Biochemist: The target is a bacterial ParB/Sulfiredoxin domain-containing protein, possibly just one domain of it: MPVIDLAWHLDLPFWANGGKPFKVRPSAVAADRSRYPAQWERTMAADLRFALHARTRSTGQVVILDGIHRLLKASILGWPTVNVRLLTEADLDDIAIAAPR

The starting design is an antibody Fv: VH: QVQLQETGGGLVQPGGSMKISCVTSGFSFKLFNTSWVRQSPGKGLEWVAEIKTKSMDYTTYYAPSVKGRFTVSRDDSQNMVYLQMNNLRAEDTGIYYCAQNLKFRPFMEYWGQGTTVTVSS VL: DIVLTQTPLTLPVSPGQRATISCRASQSLLQGGLNELNWYQQKPGQPPKLLVHAGSLLASGVPARFSGSGSGTDFTLTIHPVEPEDFATYYCQQYSKGLRTFGGGTKLEIK

How does it sit?

Structural biologist: It has no reliable placement on the target. Every structure and outcome here is a prediction from a modeled interface, not a measurement. Numbering runs sequentially along the heavy chain (HC) and light chain (LC).

Biochemist: What does LC S96K, in CDR-L3, do?

Structural biologist: S96 has no dependable contacts, and the edit is predicted to be neutral. The pose stays uncertain, so the starting design remains the baseline.

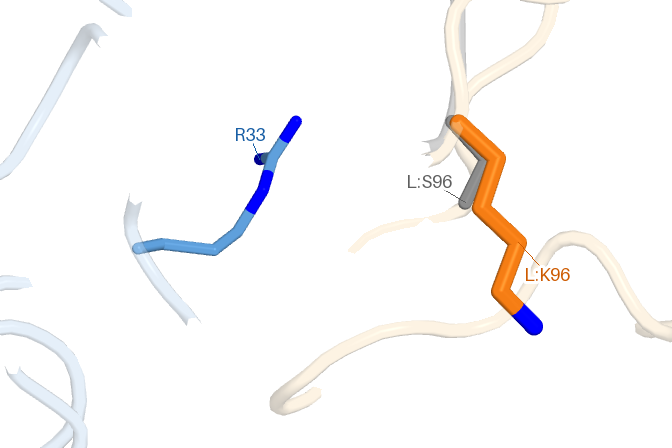
LC S96K with target R33, showing the old side chain in gray, the new in orange and the target in blue. These views use one predicted model apiece and draw its polar contacts as dashes; the text follows the consensus of the predictions, so the two can differ.

Biochemist: And HC K103Q in CDR-H3 with LC Q31N in CDR-L1?

Structural biologist: Neither old residue has a known partner. This candidate also comes out neutral, still without a settled pose, and the baseline stands.

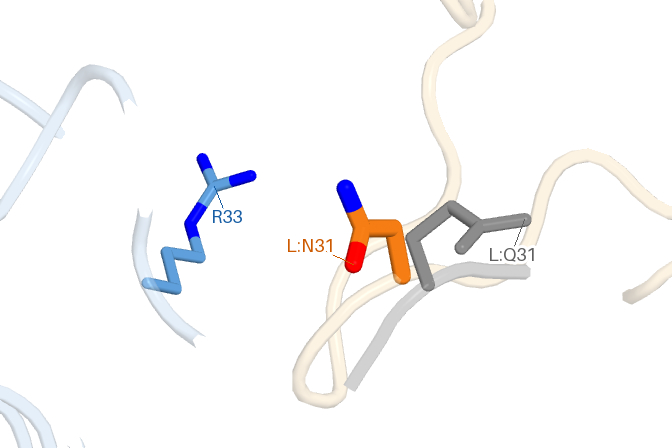
LC Q31N with target R33, the old binder overlaid on the new pose.

Biochemist: What about HC F104L with LC E36D, in those same loops?

Structural biologist: Again, there are no old contacts to go on. The candidate outperforms in silico and becomes the baseline. HC L104 rests against target L10 and S27, while LC D36 forms a salt bridge with target R33. A smaller hydrophobe and a shorter acid may fit better, though their contributions can't be separated.

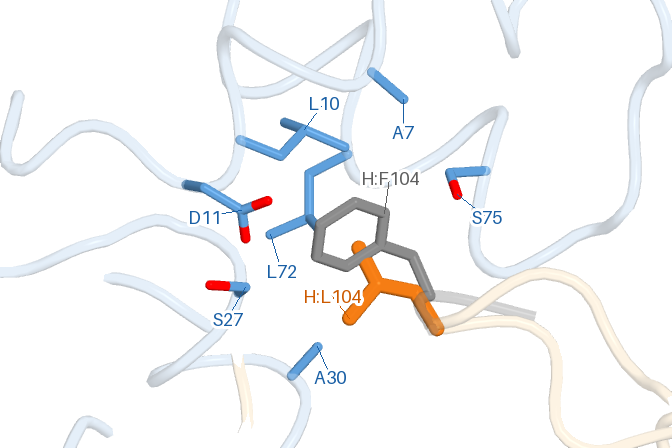
HC F104L among target residues including L10, S27 and A30.

Biochemist: How about HC L31M in CDR-H1 with HC F107G in CDR-H3?

Structural biologist: L31 lies against target I4, and F107 against target G78. The pair is predicted to be deleterious and is dropped. The pose becomes unreliable, perhaps because glycine removes an aromatic surface and loosens the loop, but either edit could be responsible.

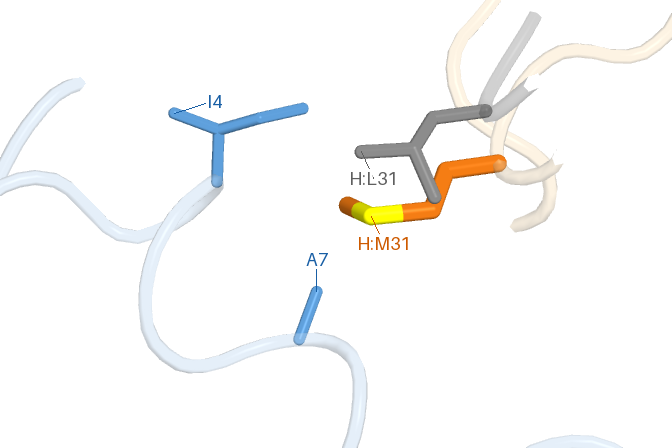
HC L31M with target I4 and A7.

Biochemist: Suppose we take HC S55N in CDR-H2, HC R105N in CDR-H3 and LC H53F in the framework.

Structural biologist: S55 touches target D11. R105 lies against target G78 and hydrogen-bonds to the backbone of target W79, while H53 contacts target L77 and bonds to its backbone. This candidate underperforms badly in silico and is discarded. No trustworthy pose remains. Asparagine probably lacks arginine's reach, and a phenylalanine side chain cannot replace histidine's hydrogen bond.

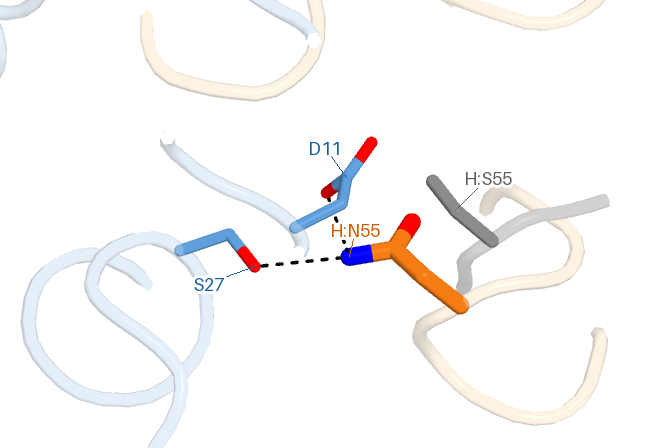
HC S55N with target D11 and S27.

Biochemist: What does HC L31M do alone?

Structural biologist: Replacing the leucine beside target I4 is predicted to be neutral, so the baseline stays. Methionine meets target A7 instead, and HC L104 picks up target S75. That tolerance points to F107G as the likelier problem in the earlier pair.

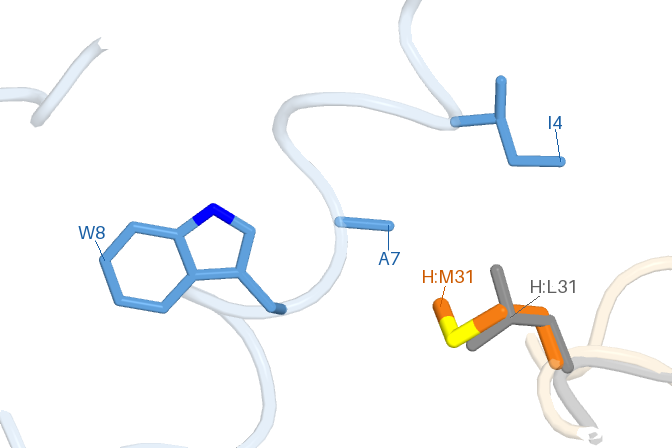
HC L31M with target I4, A7 and W8.

Biochemist: And HC L102F, in CDR-H3?

Structural biologist: L102 leans on target I4. The prediction is neutral, and the edit isn't kept. The ring spans target I4 and A7, and HC L104 again reaches target S75, yet the added contact brings no clear gain.

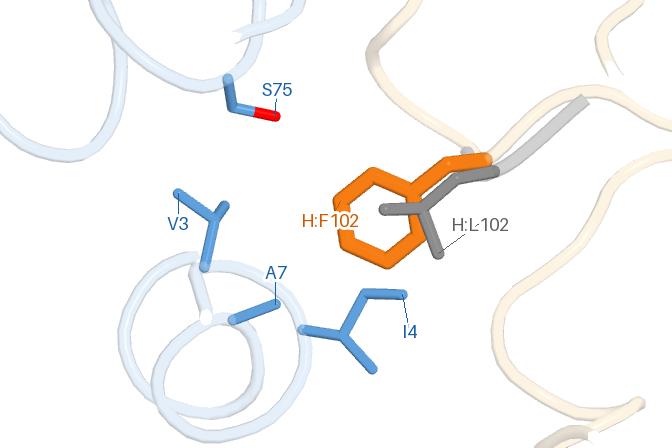
HC L102F with target V3, I4, A7 and S75.

Biochemist: What happens with HC L31K and LC D36E?

Structural biologist: L31 contacts target I4, and D36 pairs with target R33. The candidate underperforms in silico and is set aside. Its placement is uncertain. Lysine may be unwelcome beside a hydrophobic patch, or the longer glutamate may misalign the salt bridge.

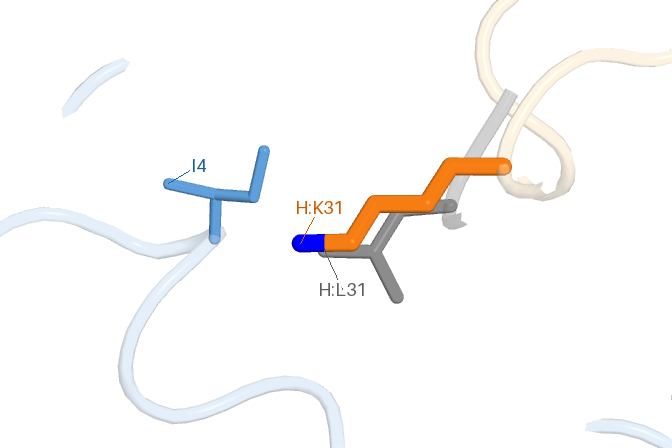
HC L31K with target I4.

Biochemist: How do HC S55K and HC R105Q fare?

Structural biologist: S55 sits against target D11, and R105 engages target G78 and the W79 backbone. These edits are predicted to be strongly deleterious, so the baseline holds. The pose is again unreliable. Losing arginine's long reach is a plausible cause, but both candidates that replace it also change S55.

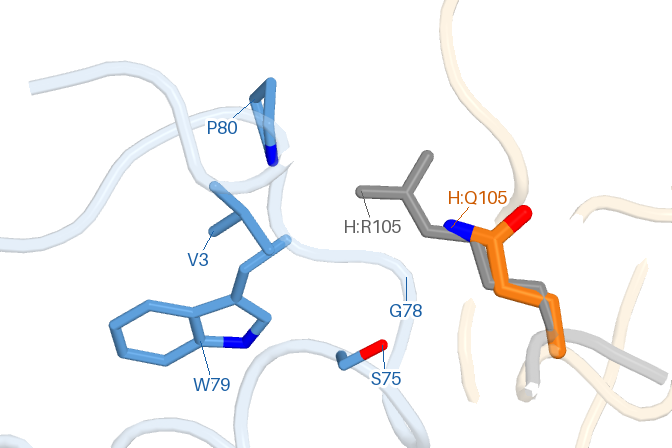
HC R105Q with target residues including S75, G78 and W79.

Biochemist: What about LC L57I, in CDR-L2?

Structural biologist: L57 only grazes target L77. The edit is neutral in silico and isn't adopted. Isoleucine grazes the same residue, as seems reasonable for a similar side chain at the interface's edge.

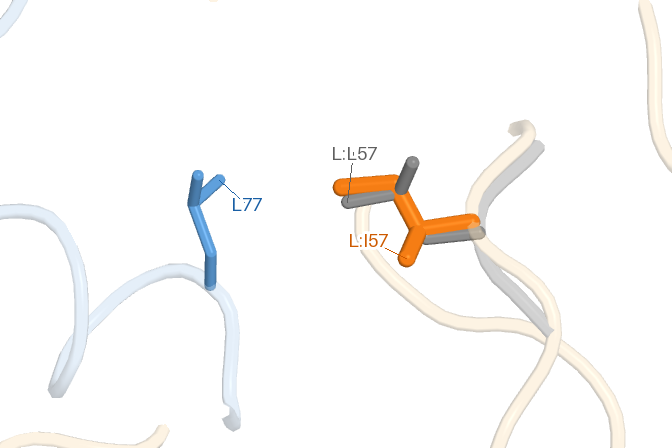
LC L57I with target L77.

Biochemist: Consider HC L104D, LC D36E and LC L57Y together.

Structural biologist: L104 contacts target L10 and S27, D36 pairs with target R33, and L57 brushes target L77. This candidate underperforms by a wide margin in silico and is dropped. It has no dependable pose. Putting a carboxylate against target L10 is probably costly, although the longer acid or bulky tyrosine could contribute.

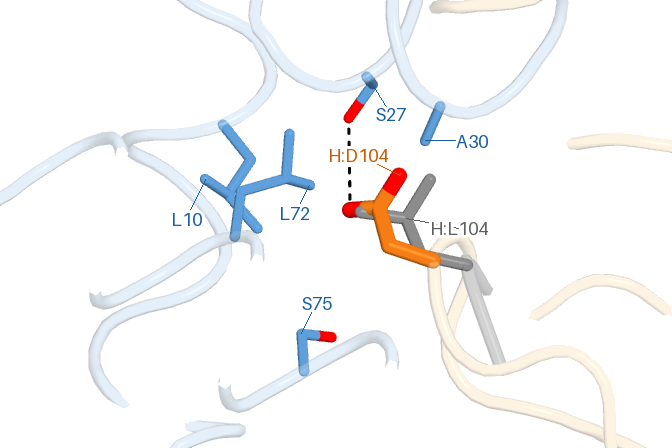
HC L104D among target residues including L10, S27 and L72.

Biochemist: And HC P106R, in CDR-H3?

Structural biologist: The proline just skims target I76. The edit is predicted to be strongly beneficial, giving a new baseline. Arginine hydrogen-bonds to the backbone of target A30 and A31 and lies along target R33, despite their like charges. HC L104 gains target A30 and HC R105 gains a bond to the target S75 backbone, while HC L102 eases off target I4. Arginine probably supplies donors for exposed carbonyls, and removing proline may let the loop settle.

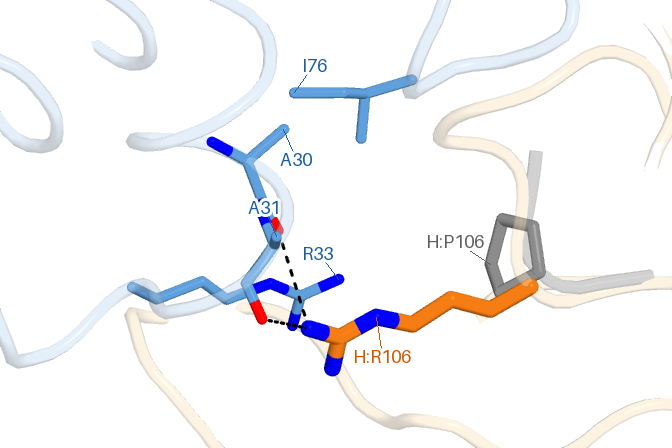
HC P106R with target A30, A31, R33 and I76.

Biochemist: What of HC F32M in CDR-H1, with LC L34F in CDR-L1 and LC L57I?

Structural biologist: F32 rests on target I4, L34 on target R33, W40 and M44, and L57 now on target L77. The combination is predicted to be strongly deleterious and isn't kept. M32 and I57 barely reach their partners, while F34 trades target R33 for I76 and L77. HC L102 regains target I4, but HC L31 loses it, and HC R106 loses its target A31 bond and R33 contact. Weaker packing at HC 32 or crowding at LC 34 may shift the interface.

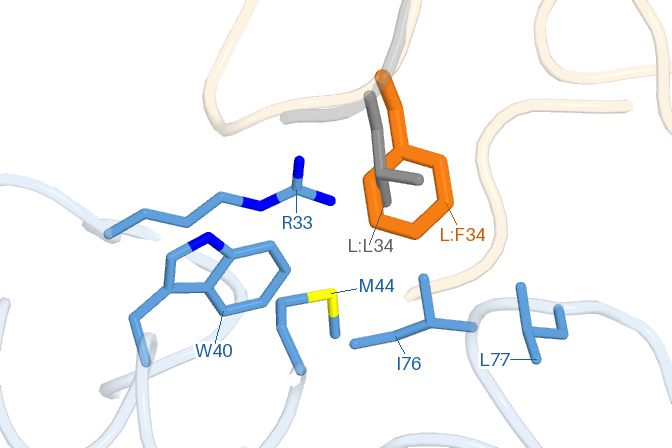
LC L34F with target R33, W40, M44, I76 and L77.

Biochemist: How about HC L102F, HC K103Y and LC Q31D?

Structural biologist: L102 lightly touches target V3, I4 and S75, and K103 forms a salt bridge with target D11. Q31 lies against target R33 and makes a backbone hydrogen bond with it. The candidate outperforms in silico and becomes the baseline. F102 covers target I4 and A7, Y103 bonds to target D11 and contacts both it and S27, and D31 keeps only the backbone bond. HC S55 loses target D11, and HC L104 loses target A30. Tyrosine may help by combining packing with a hydrogen bond, but it isn't isolated, and L102F was neutral only on an earlier baseline.

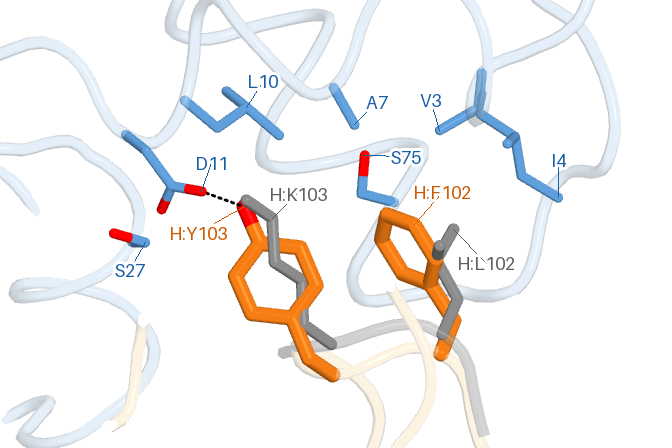
HC K103Y and L102F with target residues including I4, A7, D11 and S27.

Biochemist: What about HC Y103P with LC D31Q and G32Y, both in CDR-L1?

Structural biologist: Y103 engages target D11 and S27, while D31 and G32 make backbone hydrogen bonds with target R33 and W40, respectively. The set is predicted to be strongly deleterious, leaving the baseline in place. Both backbone bonds survive, and Y32 adds contact with target R33, S34 and W40. However, P103 merely brushes target S75, and HC L104 slides from target L10 to A30. Proline may distort CDR-H3, though replacing glycine could also strain CDR-L1.

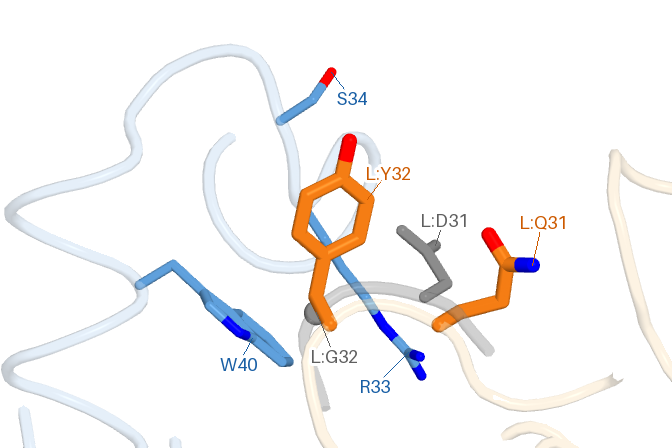
LC G32Y and D31Q with target R33, S34 and W40.

Biochemist: And HC L31Y?

Structural biologist: L31 now only skims target I4 and A7. The predicted effect is neutral, so the edit isn't carried forward. Tyrosine settles against target A7, and HC L104 regains target A30. The position seems to tolerate different large, uncharged side chains without rewarding them.

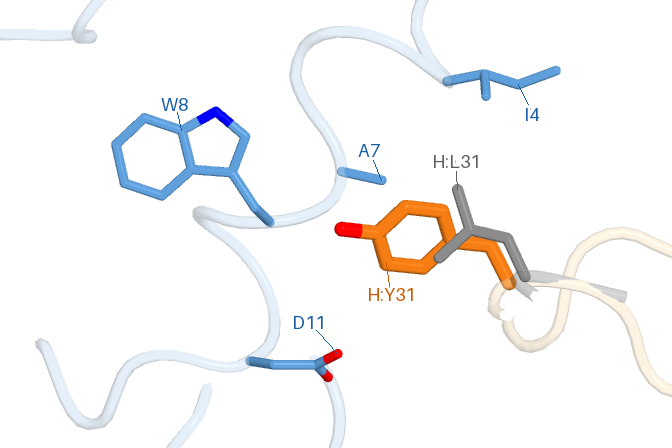
HC L31Y with target I4, A7, W8 and D11.

Biochemist: Which design is best overall?

Structural biologist: The one carrying HC L102F, K103Y, F104L and P106R with LC Q31D and E36D: VH: QVQLQETGGGLVQPGGSMKISCVTSGFSFKLFNTSWVRQSPGKGLEWVAEIKTKSMDYTTYYAPSVKGRFTVSRDDSQNMVYLQMNNLRAEDTGIYYCAQNFYLRRFMEYWGQGTTVTVSS VL: DIVLTQTPLTLPVSPGQRATISCRASQSLLDGGLNDLNWYQQKPGQPPKLLVHAGSLLASGVPARFSGSGSGTDFTLTIHPVEPEDFATYYCQQYSKGLRTFGGGTKLEIK

It far outperforms the start in silico, and its modeled interface is confident.

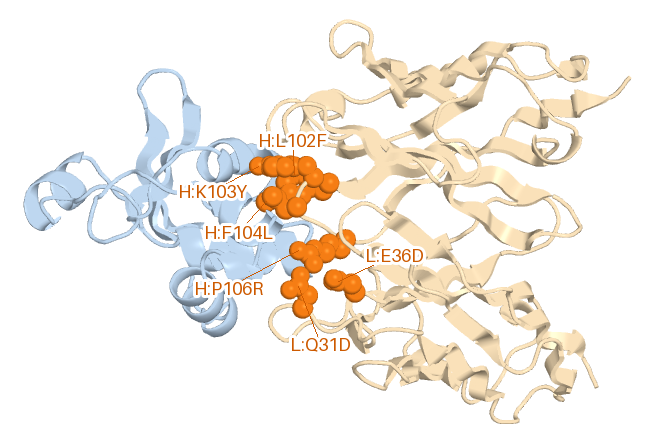
The final complex, with the target pale blue, the binder pale orange and side chains differing from the start as orange spheres.

Biochemist: So what does this target want from a binder?

Structural biologist: The predictions favor an interface centered on CDR-H3. Hydrophobic HC F32 and F102 cover the target helix bearing I4 and A7, compact HC L104 meets target L10 and S27, and HC Y103 offers a ring and a hydrogen bond to target D11. Long donors suit the target's backbone: HC R105 at S75 and W79, and HC R106 at A30, the clearest single-edit gain. LC D36 supplies a short acid for target R33, LC L34 a modest hydrophobe for target W40 and M44, and LC H53 a polar ring for target L77.

The predictions disfavor proline at HC 106. More tentatively, since these edits came in groups, they disfavor proline at HC 103, charge at HC 31 or 104, shorter side chains at HC 105, glycine at HC 107, glutamate at LC 36 and extra bulk at LC 32 or 34. Added contact alone isn't enough to improve the predicted binding.